Designing a nanobody against a YdhG-like protein

The target is a YdhG-like domain-containing protein from Gammaproteobacteria.

Target sequence: MDFSTSDKVNDFLSDIQSISSEQFDMVIAIRDIFLKANEELVEGIKYDGLVFNVSNILVGGIYTYKEHISIEFSNGANFIDTDSVLEGSGKKRRHLKIYESDDISQKNIAYFVNQAVNN

Starting nanobody, numbered sequentially along the chain: QVQLVESGGGMVQPGGSLRLSCAASGFLISSYLMSWVRRAPGKGPEWVSTIYRYNGDTSYADSVKGRFTISRDNAKNTLYLQMNSLKPEDTALYYCTAARYPVYRGSTDGYDYWGQGTQVTVSS

In silico complex, binder last:
């Protein structure tokens, strides 16, 4: 099944689908949030994660660990994060952990994705 | 039956080179995240390098970056570690590891399969 024009993204998504349909559904939902937020995004694979670039600059990614999904934001330290929900102690990079589908709406992923892709 | 068998270890002088091999059976290494982890005498495990499934991305511990090269041959189902400019602190038992799920960079947890290791000793 072709989800993307990228063969490597299709391989990645097909593998997740075979491992965990629950993680697959969450990855697809988060991917749709990224792609809708900026039509100039280019998706790809880096370090076994689904990553998104704007003008060849990495802005974020989705990583499917055994017990959670991590949404990574390359410049998340610069985001408006009033409720302090972003995690990470690095200079620029921040992340959100997603354990279940309800986390996608409850942690306001679209809010942070828009800051990542439109800044 | 899953098996990982490392080879290519030995004794070498500082500045020397070795190439480690890891032959896998019972699964396809192209379907797993493959790593090298080492254990120096009296120390806990230390992640060395990872090669990723989809595009050949690689990552290295800072202590080996520029000196070690991870690679694989999917047709031979074999993982490799080329070690150049070896130092006494590289002395360790080197393990080949495999994981079905991604593992955090630098972690020594989350690997499904481990080999028995091959000894590398760097001394003058």
């Amino acid at each position: 099944m072709d989800f993307s024009t990228s063969d490597k993204v299709n391989d990645f998504l097909s593998d997740i689908q075979s491992i965990s349909s629950e993680q697959f559904d969450m990855v697809i939902a988060i991917r749709d949030i990224f792609l809708k937020a900026n039509e100039e995004l280019v998706e790809g694979i880096k370090y076994d994660g689904l990553v998104f670039n704007v003008s060849n600059i990495l802005v974020g990614g989705i990583y499917t660990y055994k017990e959670h999904i991590s949404i990574e934001f390359s410049n998340g330290a610069n985001f408006i994060d009033t409720d302090s929900v972003l995690e990470g102690s690095g200079k620029k990079r921040r992340h959100l952990k997603i354990y279940e589908s309800d986390d996608i709406s409850q942690k306001n992923i679209a809010y942070f994705v828009n800051q990542a892709v439109n800044n | 039956q899953v098996q990982l068998v490392e080879s290519g270890g030995g004794m070498v002088q500082p500045g020397g080179s070795l190439r480690l091999s890891c032959a896998a059976s019972g699964f396809l290494i192209s379907s797993y995240l493959m790593s090298w982890v080492r254990r120096a005498p009296g120390k806990g495990p230390e992640w060395v390098s990872t090669i990723y499934r989809y595009n050949g991305d690689t990552s290295y511990a800072d202590s080996v970056k520029g000196r070690f090269t991870i690679s694989r041959d999917n047709a031979k189902n074999t993982l490799y570690l080329q070690m150049n400019s070896l130092k006494p602190e590289d002395t360790a038992l080197y393990y080949c590891t495999a994981a079905r799920y991604p593992v955090y960079r630098g972690s020594t947890d989350g690997y499904d399969y481990w080999g028995q290791g091959t000894q590398v000793t760097v001394s003058s």

All structures and binding outcomes here are computed predictions, not measurements.

Trial 1. In CDR2 of the starting binder, Asp57 rests against target Tyr47 and hydrogen-bonds to its backbone. Is Asp57Glu harmful or helpful?

Result: Helpful, by prediction. Glu57 keeps those contacts and also meets target Lys46, probably thanks to its extra length. This becomes the template, the running best on which changes are made and judged.

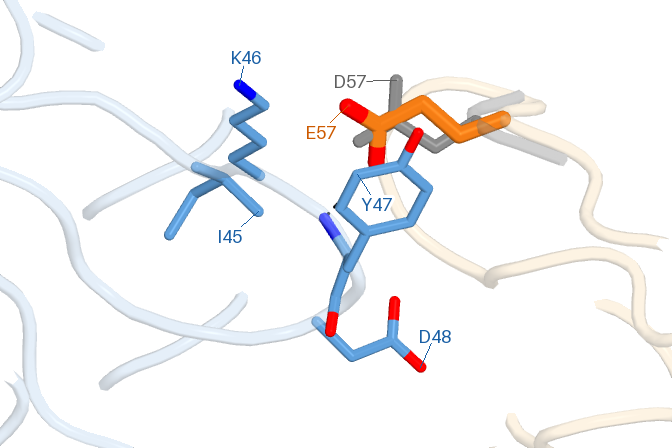
Asp57Glu, with the old side chain in gray, the new one in orange, and target Ile45, Lys46, Tyr47 and Asp48 in blue. In every panel, a dashed line is a polar contact in that particular model; the text goes by what most predictions agree on, which may be fewer bonds.

Trial 2. Binder Tyr54 lies against target Asp11, Phe12, Asp15, Ile45 and Asp48, hydrogen-bonding to Asp15. In CDR3, Tyr101 touches target Ile19 and Lys66. Does Tyr54Asn + Tyr101Asp gain or lose affinity?

Result: It loses a great deal of predicted affinity. No reliable bound arrangement emerges, so there are no new contacts to interpret. Small polar side chains may simply fail to replace the rings.

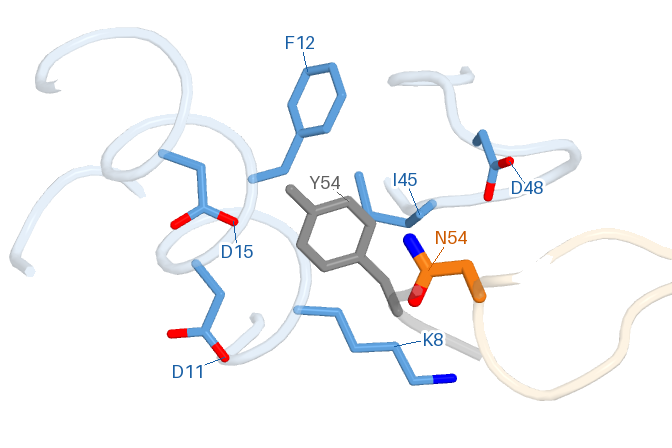
Tyr54Asn, shown with target Asp11, Phe12, Asp15 and Ile45.

Trial 3. Tyr54Arg + Tyr101Phe replaces the same tyrosines, beside target Asp15 and Ile19 respectively. Does it weaken or strengthen the binder's grip?

Result: It weakens the modelled grip. Arg54 forms salt bridges with target Asp11, Asp15 and Asp48, Phe101 adds target Tyr65, and binder Asp112 pairs with target Lys66. Matching charges may not compensate for the fit of Tyr54, though either change could be responsible.

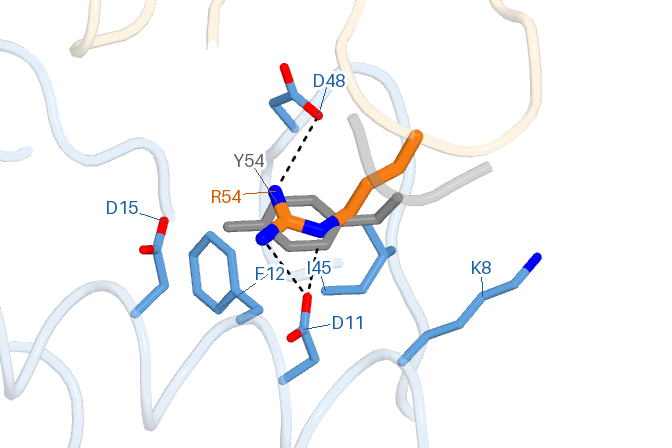
Tyr54Arg among target Asp11, Phe12, Asp15 and Asp48.

Trial 4. Binder Glu57 touches target Lys46 and Tyr47, while Arg105 in CDR3 has no lasting target contact. What is the expected effect of Glu57Asp + Arg105Gly?

Result: It is expected to diminish binding. Asp57 gives up target Lys46 and Gly105 finds no steady partner, although binder Tyr101 picks up target Tyr65. The loss is consistent with the preference for glutamate in trial 1.

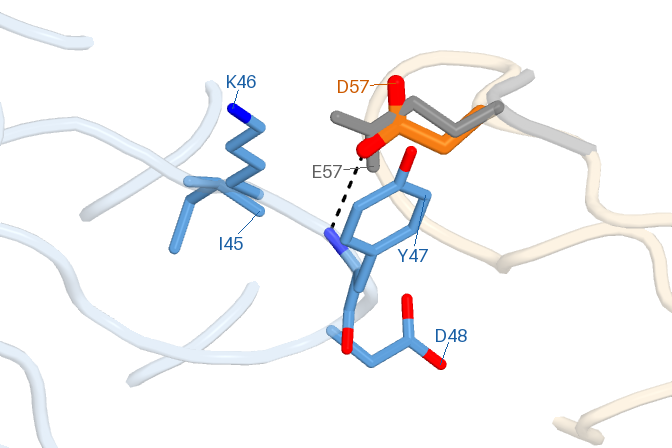
Glu57Asp beside target Lys46 and Tyr47.

Trial 5. In CDR3, Pro102 sits against target Thr64 and Tyr65, and Asp109 makes no regular contact. Does Pro102Asn + Asp109Glu harm or help?

Result: It is predicted to help, and both changes join the template. Asn102 keeps the packing and hydrogen-bonds to the backbone of target Asp48 and Thr64. Its own backbone also bonds with that of Thr64, and binder Tyr101 gains target Tyr65. Proline lacks both a backbone NH and a polar side chain, which may explain the gain. Glu109 has no steady contact, but its share is not isolated.

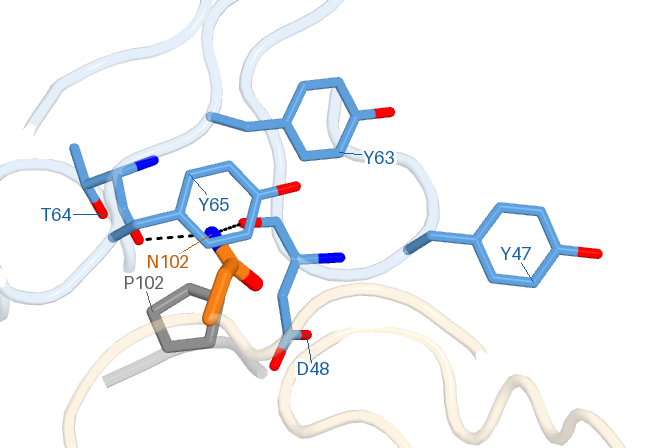
Pro102Asn with target Asp48, Thr64 and Tyr65.

Trial 6. Binder Tyr101 now touches target Ile19, Gln23, Tyr65 and Lys66. Further along CDR3, Tyr104 leans on target Tyr65 and hydrogen-bonds to target His68. Does affinity rise or fall with Tyr101Leu + Tyr104Pro?

Result: Predicted affinity rises, and the pair is carried forward. Leu101 fits against target Ile19, Thr64 and Tyr65, while Pro104 keeps only Tyr65. Binder Glu57 also ends up near the like charge of target Asp48. These contacts do not explain the gain, though proline may steady the loop.

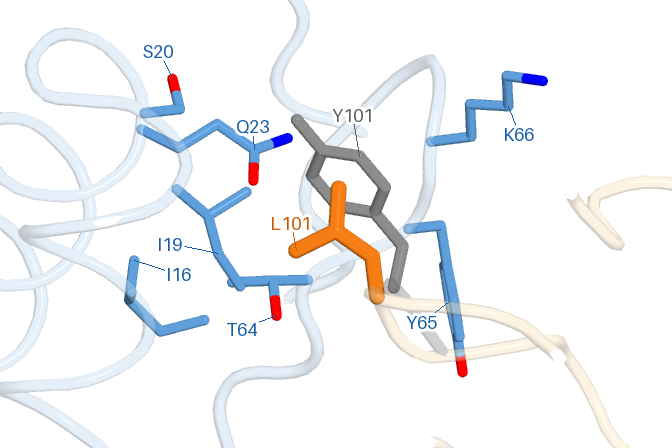
Tyr101Leu near target Ile19, Gln23, Thr64, Tyr65 and Lys66.

Trial 7. The hydroxyl of binder Tyr54 bonds to target Asp15, and Gly110 in CDR3 grazes target Lys66. Does Tyr54Phe + Gly110Leu loosen or tighten the grip?

Result: It loosens the computed grip. Phe54 retains the ring's packing without that bond, and Leu110 remains marginal. Binder Arg53 and Arg100 form salt bridges with target Asp15, while binder Leu101 leaves target Thor64 and Tyr65. The missing hydroxyl is a plausible cause, although Leu110 could also disturb CDR3.

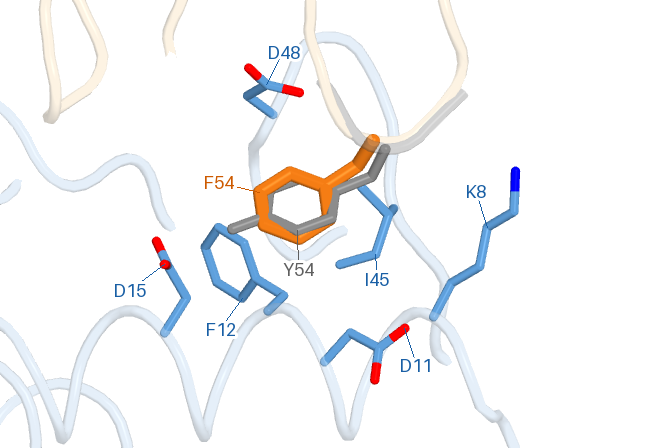
Tyr54Phe beside target Phe12, Asp15 and Asp48.

Trial 8. Binder Glu57 contacts target Lys46 and Tyr47, and binder Asn102 now bonds to the target backbone at Tyr47, Asp48 and Thr64. What should Glu57Thr + Asn102Tyr do to binding?

Result: It is expected to diminish binding sharply. Thr57 merely touches target Tyr47. Tyr102 lies against target Tyr63 and Tyr65 and keeps the backbone link to Thor64. Neither side chain bonds to the target's Tyr47–Asp48 backbone any longer, which likely costs more than the added packing returns.

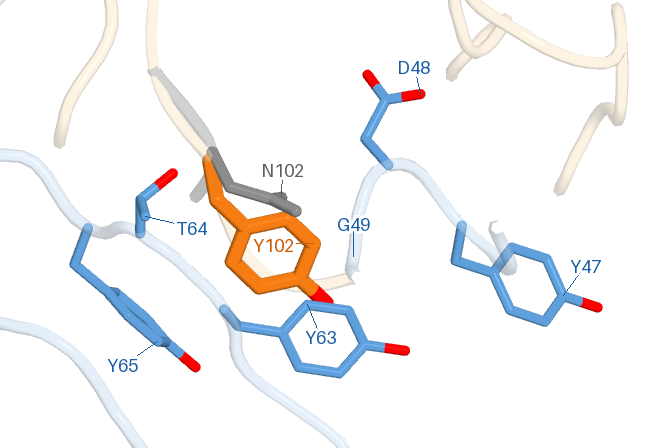
Asn102Tyr with target Tyr47, Asp48, Tyr63 and Tyr65.

Trial 9. In CDR2, Tyr52 presses against target Tyr47 and Asp48, while Tyr54 reaches the target helix carrying Asp11 and Asp15. Is Tyr52Lys + Tyr54Leu harmful or helpful?

Result: Very harmful, the prediction suggests. Lys52 keeps the same neighbors but forms no salt bridge with target Asp48. Leu54 loses target Asp11 and Asp15, and binder Arg53 and Arg100 pair with Asp15 instead. The tyrosines seem to fit this surface better than their flexible replacements.

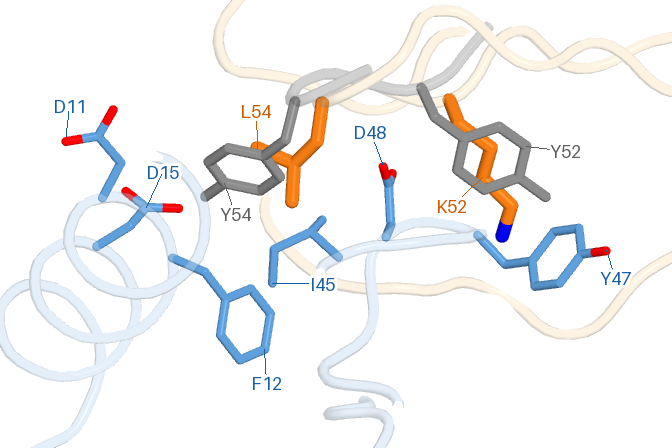
Tyr52Lys + Tyr54Leu with target Asp11, Asp15, Tyr47 and Asp48.

Trial 10. Binder Leu101 touches Ile19 on a target helix and Thr64 and Tyr65 on a target strand. Does the Leu101Pro variant gain or lose affinity?

Result: It loses predicted affinity. Pro101 stays on the strand but no longer reaches Ile19, and a new hydrogen bond from binder Arg100 to target Ser18 does not make up the difference. The hydrophobic contact probably matters, though proline also restricts the backbone.

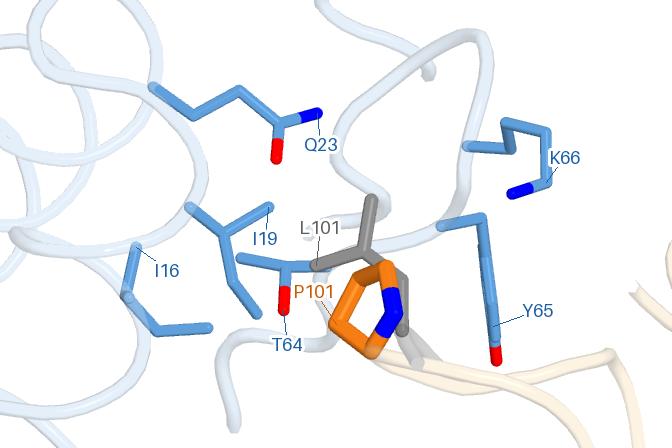
Leu101Pro near target Ile19, Thr64 and Tyr65.

Trial 11. The side chain of binder Asn102 bonds to the target's Tyr47–Asp48 backbone, and binder Pro104 touches target Tyr65. Does Asn102Leu + Pro104Phe weaken or strengthen the hold?

Result: It weakens the predicted hold. Leu102 settles against target Asp48, Tyr63 and Tyr65, and Phe104 adds target His68. The backbone link to target Thr64 survives, so the lost side-chain hydrogen bonds or the lost rigidity of proline are likelier causes.

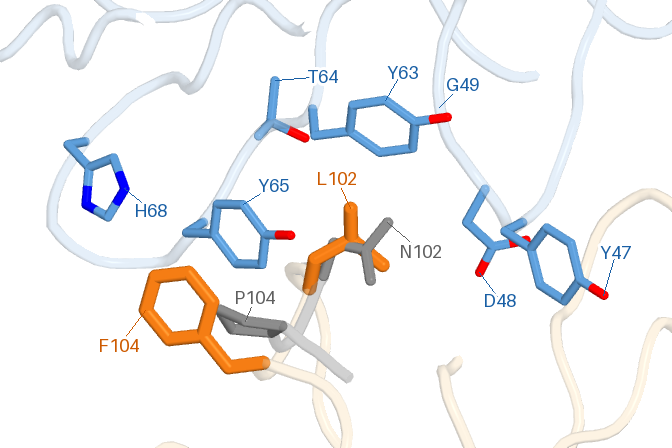
Asn102Leu + Pro104Phe with target Asp48, Tyr63, Tyr65 and His68.

Trial 12. Thr58 in CDR2 only brushes target Tyr47, in the loop that binder Asn102 bonds to. What is the expected effect of Thr58Asn + Asn102Thr?

Result: Binding is expected to decline. Asn58 has no persistent contact, and Thr102 lies along target Tyr63, Thr64 and Tyr65 without bonding to the loop. Binder Tyr54 and Asn55 also lose hydrogen bonds to target Asp48 and Lys8, respectively. Threonine is polar, but perhaps too short to stand in for asparagine.

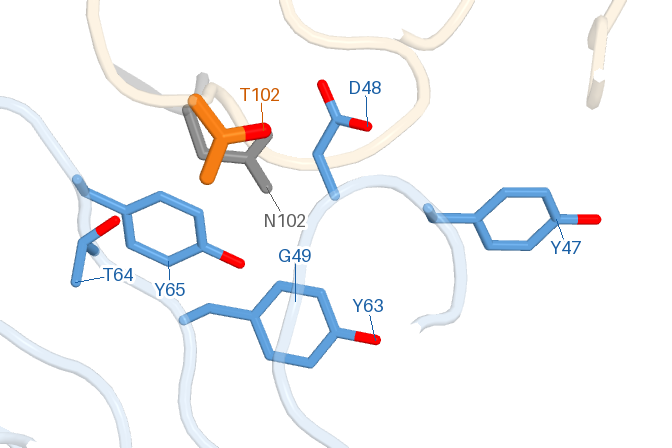
Asn102Thr with target Tyr47, Asp48, Tyr63, Thr64 and Tyr65.

Trial 13. Binder Tyr52 rests on target Tyr47 and Asp48, and binder Gly110 skims target Lys66. Does Tyr52His + Gly110Gln harm or help?

Result: It harms modelled binding. His52 adds a hydrogen bond to Asp48 and Gln110 meets Lys66. However, binder Asp112 loses its salt bridge to that lysine, and binder Leu101 leaves target Thr64 and Tyr65. A larger residue at binder position 110 may displace CDR3, as trial 7 also hints.

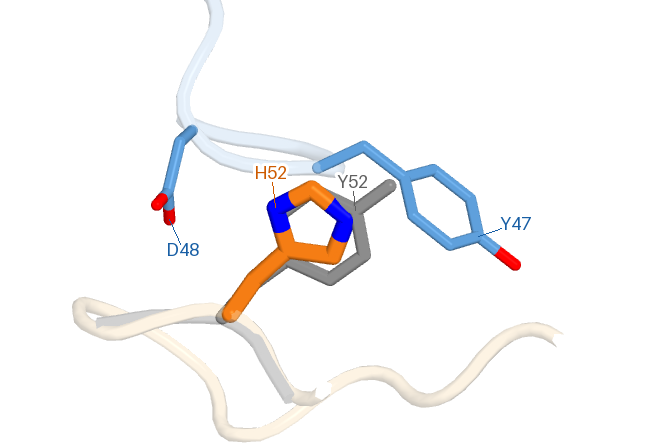
Tyr52His beside target Tyr47 and Asp48.

Trial 14. Arg53 in CDR2 forms a salt bridge with target Asp48, and binder Leu101 touches target Ile19, Thr64 and Tyr65. Does Arg53Met + Leu101Tyr gain or lose affinity?

Result: Neither; predicted affinity is about the same, and the template stays. Met53 loses the salt bridge but keeps its packing and backbone hydrogen bond to Asp48. Tyr101 covers target Ile19, Gln23, Tyr65 and Lys66. Both changes may be tolerated, or their effects may cancel.

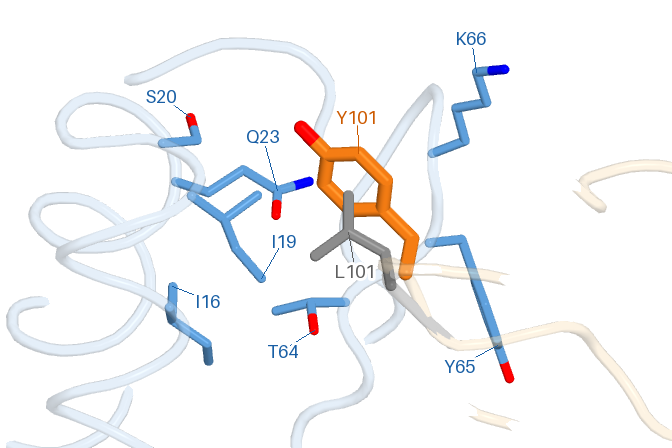
Leu101Tyr near target Ile19, Gln23, Tyr65 and Lys66.

Trial 15. Leu33 in CDR1 hardly reaches target Asp48, while binder Glu57 lies against target Lys46 and Tyr47. Does Leu33Arg + Glu57Asp weaken or strengthen the grip?

Result: It greatly weakens the predicted grip. Arg33 forms a salt bridge with Asp48, while binder Arg53 switches from that partner to target Asp15. Asp57 loses Lys46, and binder Asn55 loses its hydrogen bond to target Lys8. Competition between the arginines may compound the cost of the shorter acid.

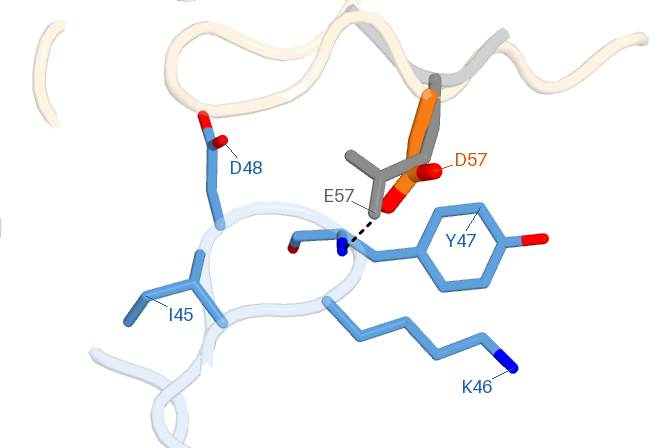
Glu57Asp with target Lys46, Tyr47 and Asp48.

Trial 16. Asn55 in CDR2 hydrogen-bonds to target Lys8 and the backbone of target Ile45. What effect should Asn55His have?

Result: Essentially none is expected, so the template is kept. His55 retains the Ile45 bond and packs against both residues, which may offset the lost bond to Lys8.

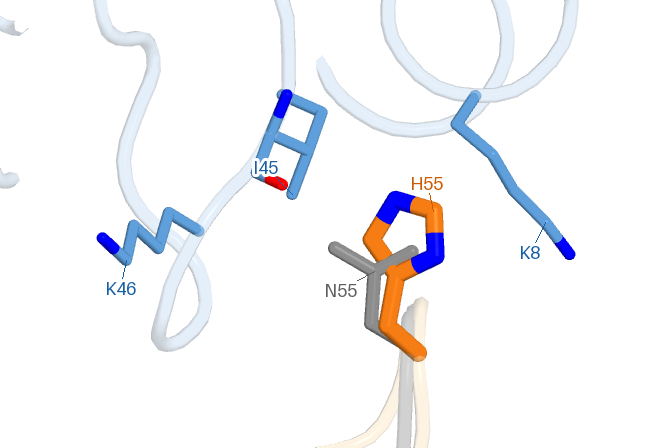
Asn55His beside target Lys8, Ile45 and Lys46.

The best design overall carries Asp57Glu + Tyr101Leu + Pro102Asn + Tyr104Pro + Asp109Glu and is predicted to bind far better than the start, with a confidently modelled interface.

Final sequence: QVQLVESGGGMVQPGGSLRLSCAASGFLISSYLMSWVRRAPGKGPEWVSTIYRYNGETSYADSVKGRFTISRDNAKNTLYLQMNSLKPEDTALYYCTAARLNVPRGSTEGYDYWGQGTQVTVSS

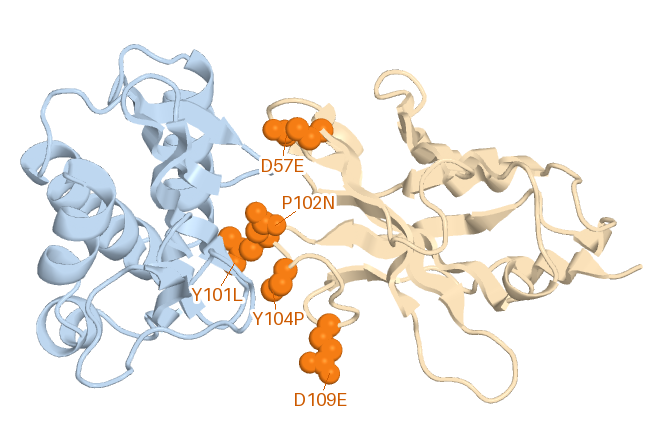
The final complex, with the target in pale blue, the binder in pale orange and the changed side chains as orange spheres.

The predictions favor a binder that holds the target's Tyr47–Asp48 loop with both CDR2 and CDR3. In CDR2, they favor tyrosine at 52, tyrosine at 54 to reach target Asp15, and glutamate at 57 to reach target Lys46. Position 55 accepts asparagine or histidine, each bonding to the target backbone. In CDR3, they favor a side chain at 101 large and hydrophobic enough to meet target Ile19, asparagine's amide at 102, and proline at 104, although these last two are only tested alongside other changes.

The same predictions argue against proline at 101 and a shorter residue at 57. With the caution that paired changes require, they also discourage replacing binder Tyr52, Tyr54 or Asn102, enlarging binder Gly110, or adding salt bridges at the expense of existing packing and hydrogen bonds.